# Substitutions in an antibody Fv against lymphotoxin-alpha

The target was lymphotoxin-alpha, a cytokine of the tumour necrosis factor family, from the wallaby Notamacropus eugenii.

Target sequence: APNPDNSHSSSPAPPQTAQHLSQKSLKRETLKPAAHLVGDPSVQDSIHWRANTDHAFLRHGFSLSNNSLLVPTSGLYFVYSQVVFSGASCSEITPTLLYLSHEVLLFSSKYQVHVPLLSAQKSVCSGTQGPWMRSVYQGAVFLLTQGDRLSTYTDGVSHLLQSPSSVFFGAFAL

Starting Fv: VH: QITLKESGPTLVKPTQTLTLTCTVSGFSLTNYRIHWIRQPPGKALEWLGVILSGDFKSYNAAFMSRLTITKDNSKNQVVLTMNNMDPVDTATYYCARSLPTKYYIDYWGQGTLVTVSS VL: DIQMTQSPSSLSASVGDRVTITCKASQDVSNRLAWYQQKPGKAPKLLIYDASSLHTGVPDRFSGSGYGTDFTFTISSLQPEDIATYFCQQNYTFLATFGQGTKLEIK

This is the structural model for those sequences.
Amino acid sequence: APNPDNSHSSSPAPPQTAQHLSQKSLKRETLKPAAHLVGDPSVQDSIHWRANTDHAFLRHGFSLSNNSLLVPTSGLYFVYSQVVFSGASCSEITPTLLYLSHEVLLFSSKYQVHVPLLSAQKSVCSGTQGPWMRSVYQGAVFLLTQGDRLSTYTDGVSHLLQSPSSVFFGAFAL
Amino acid sequence: QITLKESGPTLVKPTQTLTLTCTVSGFSLTNYRIHWIRQPPGKALEWLGVILSGDFKSYNAAFMSRLTITKDNSKNQVVLTMNNMDPVDTATYYCARSLPTKYYIDYWGQGTLVTVSS
Amino acid sequence: DIQMTQSPSSLSASVGDRVTITCKASQDVSNRLAWYQQKPGKAPKLLIYDASSLHTGVPDRFSGSGYGTDFTFTISSLQPEDIATYFCQQNYTFLATFGQGTKLEIK
Repeated sequence: APNPDNSHSSSPAPPQTAQHLSQKSLKRETLKPAAHLVGDPSVQDSIHWRANTDHAFLRHGFSLSNNSLLVPTSGLYFVYSQVVFSGASCSEITPTLLYLSHEVLLFSSKYQVHVPLLSAQKSVCSGTQGPWMRSVYQGAVFLLTQGDRLSTYTDGVSHLLQSPSSVFFGAFAL
Repeated sequence: QITLKESGPTLVKPTQTLTLTCTVSGFSLTNYRIHWIRQPPGKALEWLGVILSGDFKSYNAAFMSRLTITKDNSKNQVVLTMNNMDPVDTATYYCARSLPTKYYIDYWGQGTLVTVSS
Repeated sequence: DIQMTQSPSSLSASVGDRVTITCKASQDVSNRLAWYQQKPGKAPKLLIYDASSLHTGVPDRFSGSGYGTDFTFTISSLQPEDIATYFCQQNYTFLATFGQGTKLEIK
């Protein structure tokens, strides 16, 4: 990070070079980018991701804009997301299958194109008559580039169980 | 029986707007993704864009300034609109289907030749 | 864009011959490669997805292999009904790109 050399060595105490280097090293290790987002249950036609509520956060350079996480530095990241779908019952008059899906997408800053990083699909109502529920959790490690954007796409949003413990999306640097 | 059928004008003058309609049967647009792909005579297929099961769209950057894809799930139709046509846009235009999370095409329409000439 | 280069552009072979077509990507596309058959006047038909998986109903004389940038499509014993143009497609990104096609004819 661009930081003007701000030497605040104001103490005449013996130079604690080992302590200073340890302190600086710990700051660098603890400043790894991390984000955890939760869905906004008041938005019904898509998942609108929120930080700053229900244990959601943005730390150390991650930002959220256009419903996407902006990757602040190049490196390895663990990227994850969960959604939970549910419904009351399936009608025998409607089509027999409902496809539900959740994907984590990368928008490559270099190539200006979307790449699906994580994809899962569930099908329901193949003869199912009663209440149903399907949970989808995905996570993996990816090499990301500064300026990349992470987002999600969900088919079946009307069936989401919107709660902070059920619908979330995040990433952190290793 | 899954079908996709492209319909619209076969002759367009330069600078005019092309509108093509893809009418689908045998599946629901709420469950599948629809792509538009074209093939100029003697050249490789070119992907134009996709509309996902919802309303999310992704376009080929080379065409995105003049390309719009829309759909009407109740009419089983996906519409391609392409502004400012030029003779180099002469091609066979296809609509095509993929499952969510699958990015290969499992069914293609028959295609419609669109000629752009004065 | 990821460029797909297909070779050869045309090919003649006899019934019973082994036929091989190659497809090269300008960058790594993992196994995200499909092969299509298009007969004259007909819609294209999916044969192989994910580089090597046969689509339902496709005869097992068709096969595919490869990973990354270099991919191969094979017909183990050419049949008369295999006259068609064959083309590959990467689907690693939303921006699909296609090979220029290989026109296959029977001698």

The site lay mainly on strands, mixing acidic E103 and D155 with the rings of H114 and Y153 and nonpolar L105, V113, V115 and P116. Target residues have no prefix, while binder residues take H: (heavy) or L: (light), numbered sequentially along each chain. All structures and binding effects were computed, and none was measured.

## Design 1: L to F at position H:52, F to L at position L:94

With these substitutions, predicted binding went up, and both were carried forward. H:F52 lay against Y153 as leucine had, perhaps pairing better as a ring. L:L94 gave up L105 but still touched P116 and kept the backbone hydrogen bond with H114. Neither substitution was tested alone.

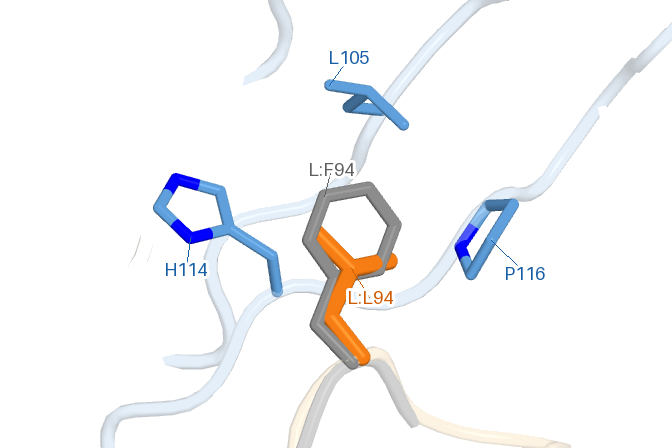
F to L at position L:94 beside L105, H114 and P116, with the old side chain gray, the new one orange and target residues blue. Only one of the repeated predictions is pictured each time, with dashes for its possible hydrogen bonds; the text follows the consensus of the predictions, so the two can differ.

## Design 2: R to W at position H:33, Y to R at position H:103

The modelled grip loosened greatly against the best design so far. H:R33 had formed salt bridges with E103 and D155, while H:Y103 had hydrogen-bonded to E103 and rested on P116. The variant could not be placed reliably, so its contacts were unknown. Removing the positive charge that served both acids was a plausible cost.

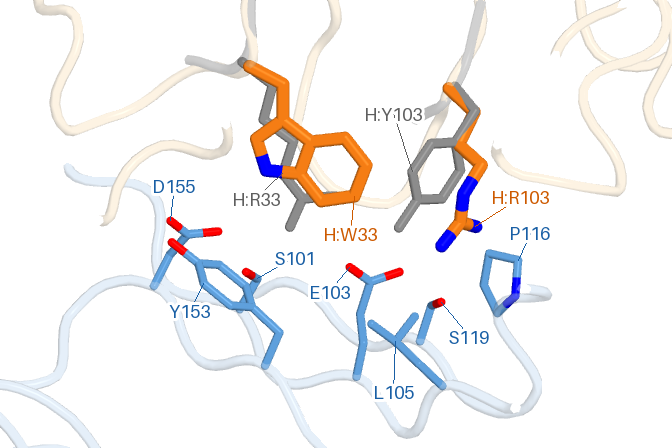
R to W at position H:33 and Y to R at position H:103, overlaid on the earlier pose near E103, P116 and D155.

## Design 3: L to D at position H:99

After this substitution, the Fv was predicted to bind more loosely. Leucine had leaned on Y99, whereas aspartate found no lasting partner. H:R33 lost its bridge to D155, and H:T101 traded E103 and S119 for Q121, suggesting a disturbance that spread beyond the substituted position.

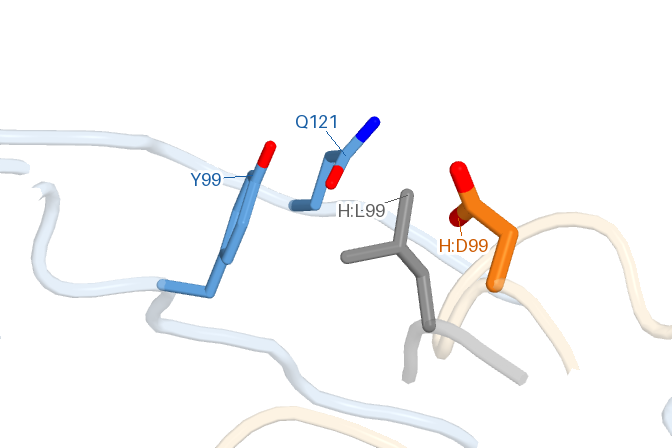
L to D at position H:99, with Y99 and Q121.

## Design 4: G to M at position H:54, L to W at position L:95

The computed complex appeared less stable than the best design so far. H:M54 kept glycine's backbone hydrogen bond to Y153 and added packing there. L:W95 only grazed V113, where leucine had sat snugly. Either larger side chain may have fitted poorly.

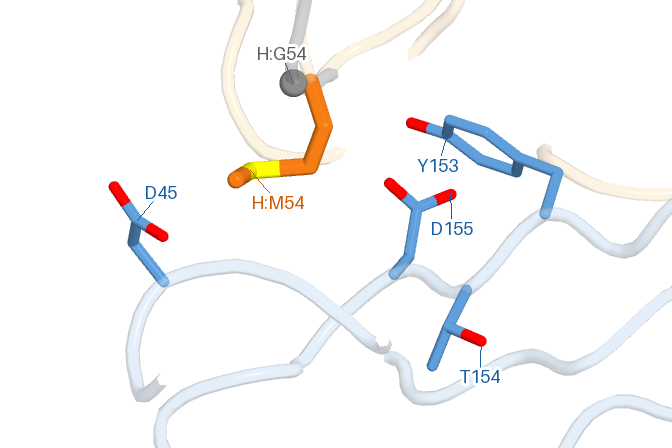
G to M at position H:54, with Y153, T154 and D155.

## Design 5: P to T at position H:100, Y to D at position H:103

This pair was expected to make the Fv less potent at binding. Proline had rested on D155, which threonine merely brushed. H:D103 replaced a hydrogen bond to E103 with a nearby negative charge, probably a repulsive one. The bridge from H:R33 to D155 also disappeared.

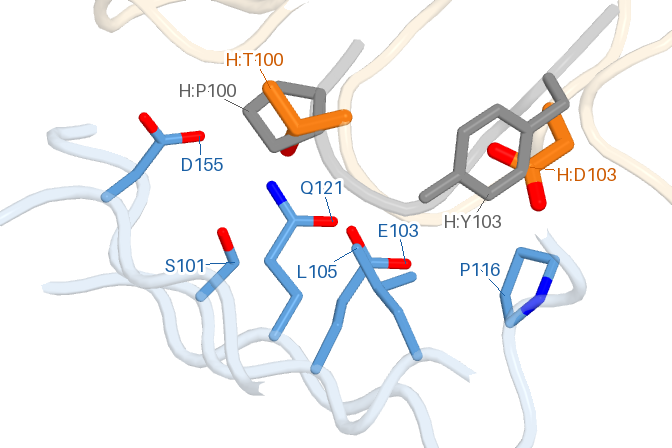
P to T at position H:100 and Y to D at position H:103, with E103, P116 and D155.

## Design 6: S to T at position H:98, L to E at position H:99

The predicted call was better, and both substitutions were kept. Neither residue at H:98 held a target contact, and H:E99 gave up leucine's contact with Y99, so the contacts did not explain the gain. Unlike design 3, which also put an acid at H:99, this one retained the bridge from H:R33 to D155.

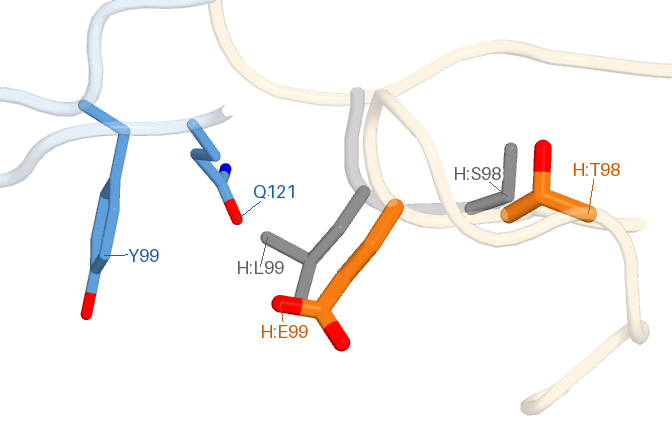
S to T at position H:98 and L to E at position H:99, with Y99 and Q121.

## Design 7: S to D at position H:58

Computed binding rose, making this the best design so far. Serine had hydrogen-bonded to H114, and aspartate kept that bond while also packing against the histidine. A carboxylate may have made a better partner for the imidazole ring, outweighing a lost contact between L:T93 and V115.

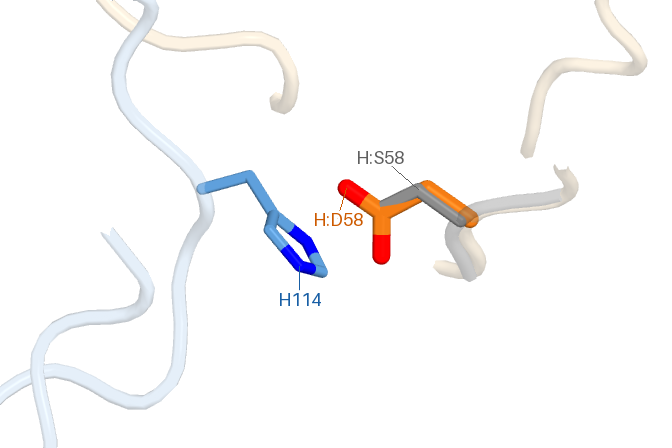
S to D at position H:58, with H114.

## Design 8: G to Q at position H:54, L to Y at position L:95

This variant's predicted hold slackened. H:Q54 preserved the backbone bond to Y153 and added packing, while L:Y95 met V113 as leucine had. No lost contact accounted for the result, though it echoed design 4, which enlarged the same two positions.

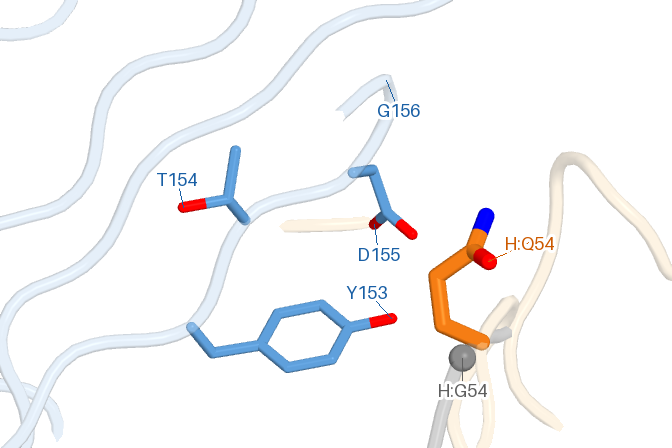
G to Q at position H:54, with Y153, T154 and D155.

## Design 9: F to L at position H:56

With leucine here, the Fv was expected to bind far more loosely. Phenylalanine had spanned L105, H114 and Y153, but leucine reached only Y153, and H:D58 lost its packing against H114. A new hydrogen bond from H:S53 to D155 did not compensate. The broad ring seemed necessary to cover this patch.

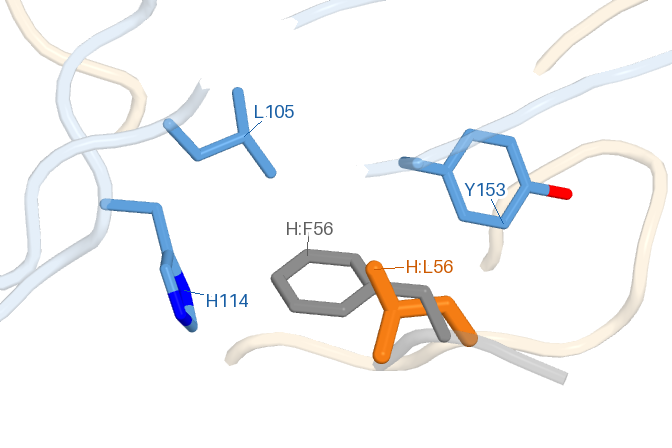
F to L at position H:56, with L105, H114 and Y153.

## Design 10: T to N at position H:101, K to Y at position H:102

Carrying these substitutions, the modelled complex looked less stable than the best design so far. Threonine had sat against E103 and S119, whereas asparagine hydrogen-bonded to S119 and the A120 backbone. H:Y102 lost lysine's faint contact with Q121. The new bonds may have been worth less than the bridge from H:R33 to D155, which broke.

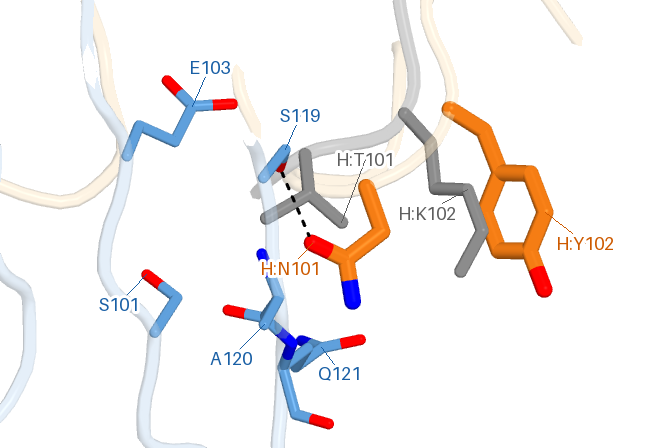
T to N at position H:101 and K to Y at position H:102, with E103, S119, A120 and Q121.

## Design 11: F to I at position H:52, D to S at position H:55

The pair rendered the Fv much less potent in predicted binding. H:I52 still met Y153, while H:S55 lost aspartate's marginal contact with it. Also gone were the bond from H:G54 to Y153 and the bridge from H:R33 to D155, suggesting that the heavy-chain loops sat differently.

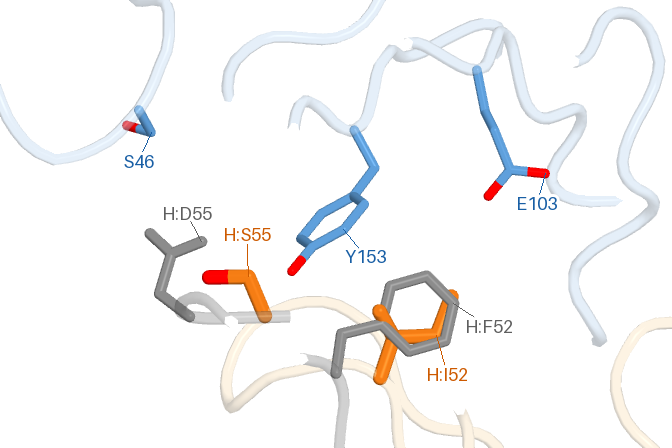
F to I at position H:52 and D to S at position H:55, with S46, E103 and Y153.

## Design 12: F to L at position H:52, L to F at position L:94

The computed verdict on reversing design 1 was far worse. Both residues kept their partners, Y153 for H:52 and H114 and P116 for L:94, but H:F56 came away from L105. That loss may have mattered more than additions such as a hydrogen bond from H:Y103 to S119.

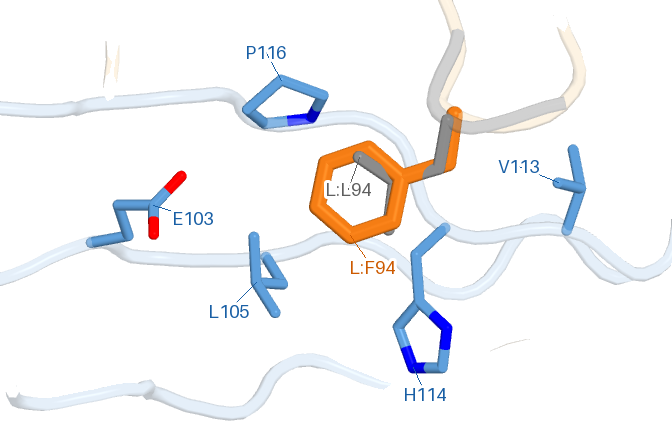
L to F at position L:94, with L105, H114 and P116.

## Design 13: S to W at position H:53, D to M at position H:55

Predicted binding went down. Serine had only skimmed Y153 and D155, whereas tryptophan pressed against D155 and G156. H:M55 lost aspartate's light touch on Y153. Crowding the charged D155 with a large ring may have been costly, but the two effects could not be separated.

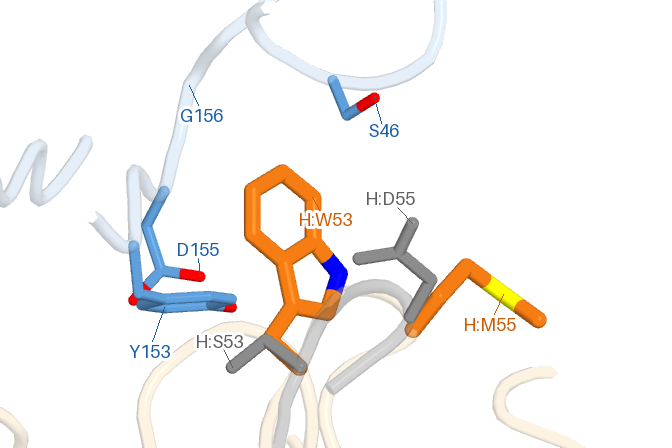
S to W at position H:53 and D to M at position H:55, with Y153, D155 and G156.

## Design 14: F to L at position H:52, T to V at position H:101

The modelled grip weakened sharply. H:L52 stayed on Y153, and H:V101 kept threonine's partners, E103 and S119, while adding Q121. The contacts offered no clear cause. Valine removed a hydroxyl from polar surroundings, but the large drops in designs 11 and 12 pointed toward the missing ring at H:52.

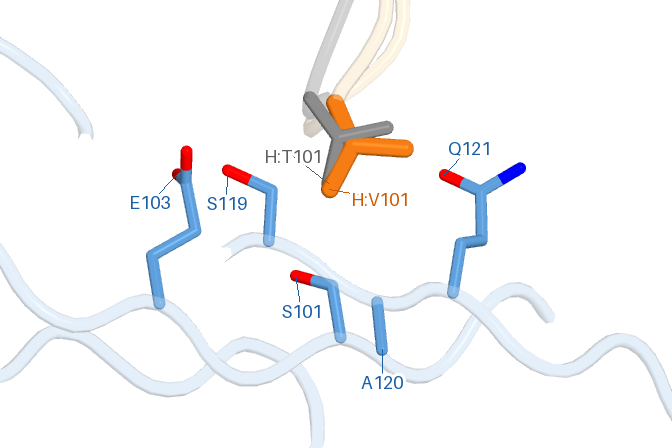
T to V at position H:101, with E103, S119 and Q121.

## The substitutions carried forward

Design 7 was the best overall, with far better predicted binding than the start. It carried H:F52, H:D58, H:T98, H:E99 and L:L94.

Its sequence: VH: QITLKESGPTLVKPTQTLTLTCTVSGFSLTNYRIHWIRQPPGKALEWLGVIFSGDFKDYNAAFMSRLTITKDNSKNQVVLTMNNMDPVDTATYYCARTEPTKYYIDYWGQGTLVTVSS VL: DIQMTQSPSSLSASVGDRVTITCKASQDVSNRLAWYQQKPGKAPKLLIYDASSLHTGVPDRFSGSGYGTDFTFTISSLQPEDIATYFCQQNYTLLATFGQGTKLEIK

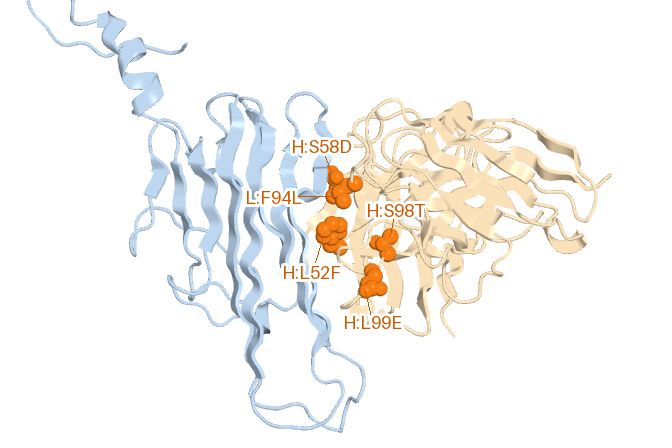
The whole final complex, with the target pale blue, the binder pale orange and side chains that differ from the start as orange spheres.

## What the target wanted from a binder

The predictions favored H:R33 bridging E103 and D155, supported by a tyrosine hydrogen bond from H:103 and a compact threonine at H:101. They favored phenylalanine at H:56 across L105, H114 and Y153, and aspartate at H:58 against H114, each backed by a single substitution. A ring at H:52 against Y153 also seemed preferred, although it was never tested alone. On the light chain, leucines at L:94 and L:95 suited the stretch from V113 to P116.

The predictions disfavored aliphatic replacements for the two heavy-chain phenylalanines and, within paired substitutions, an acid facing E103, tryptophan at H:53, or joint enlargement of H:G54 and L:L95. Every design that lost the bridge from H:R33 to D155 was predicted to bind more weakly, even when it gained hydrogen bonds elsewhere.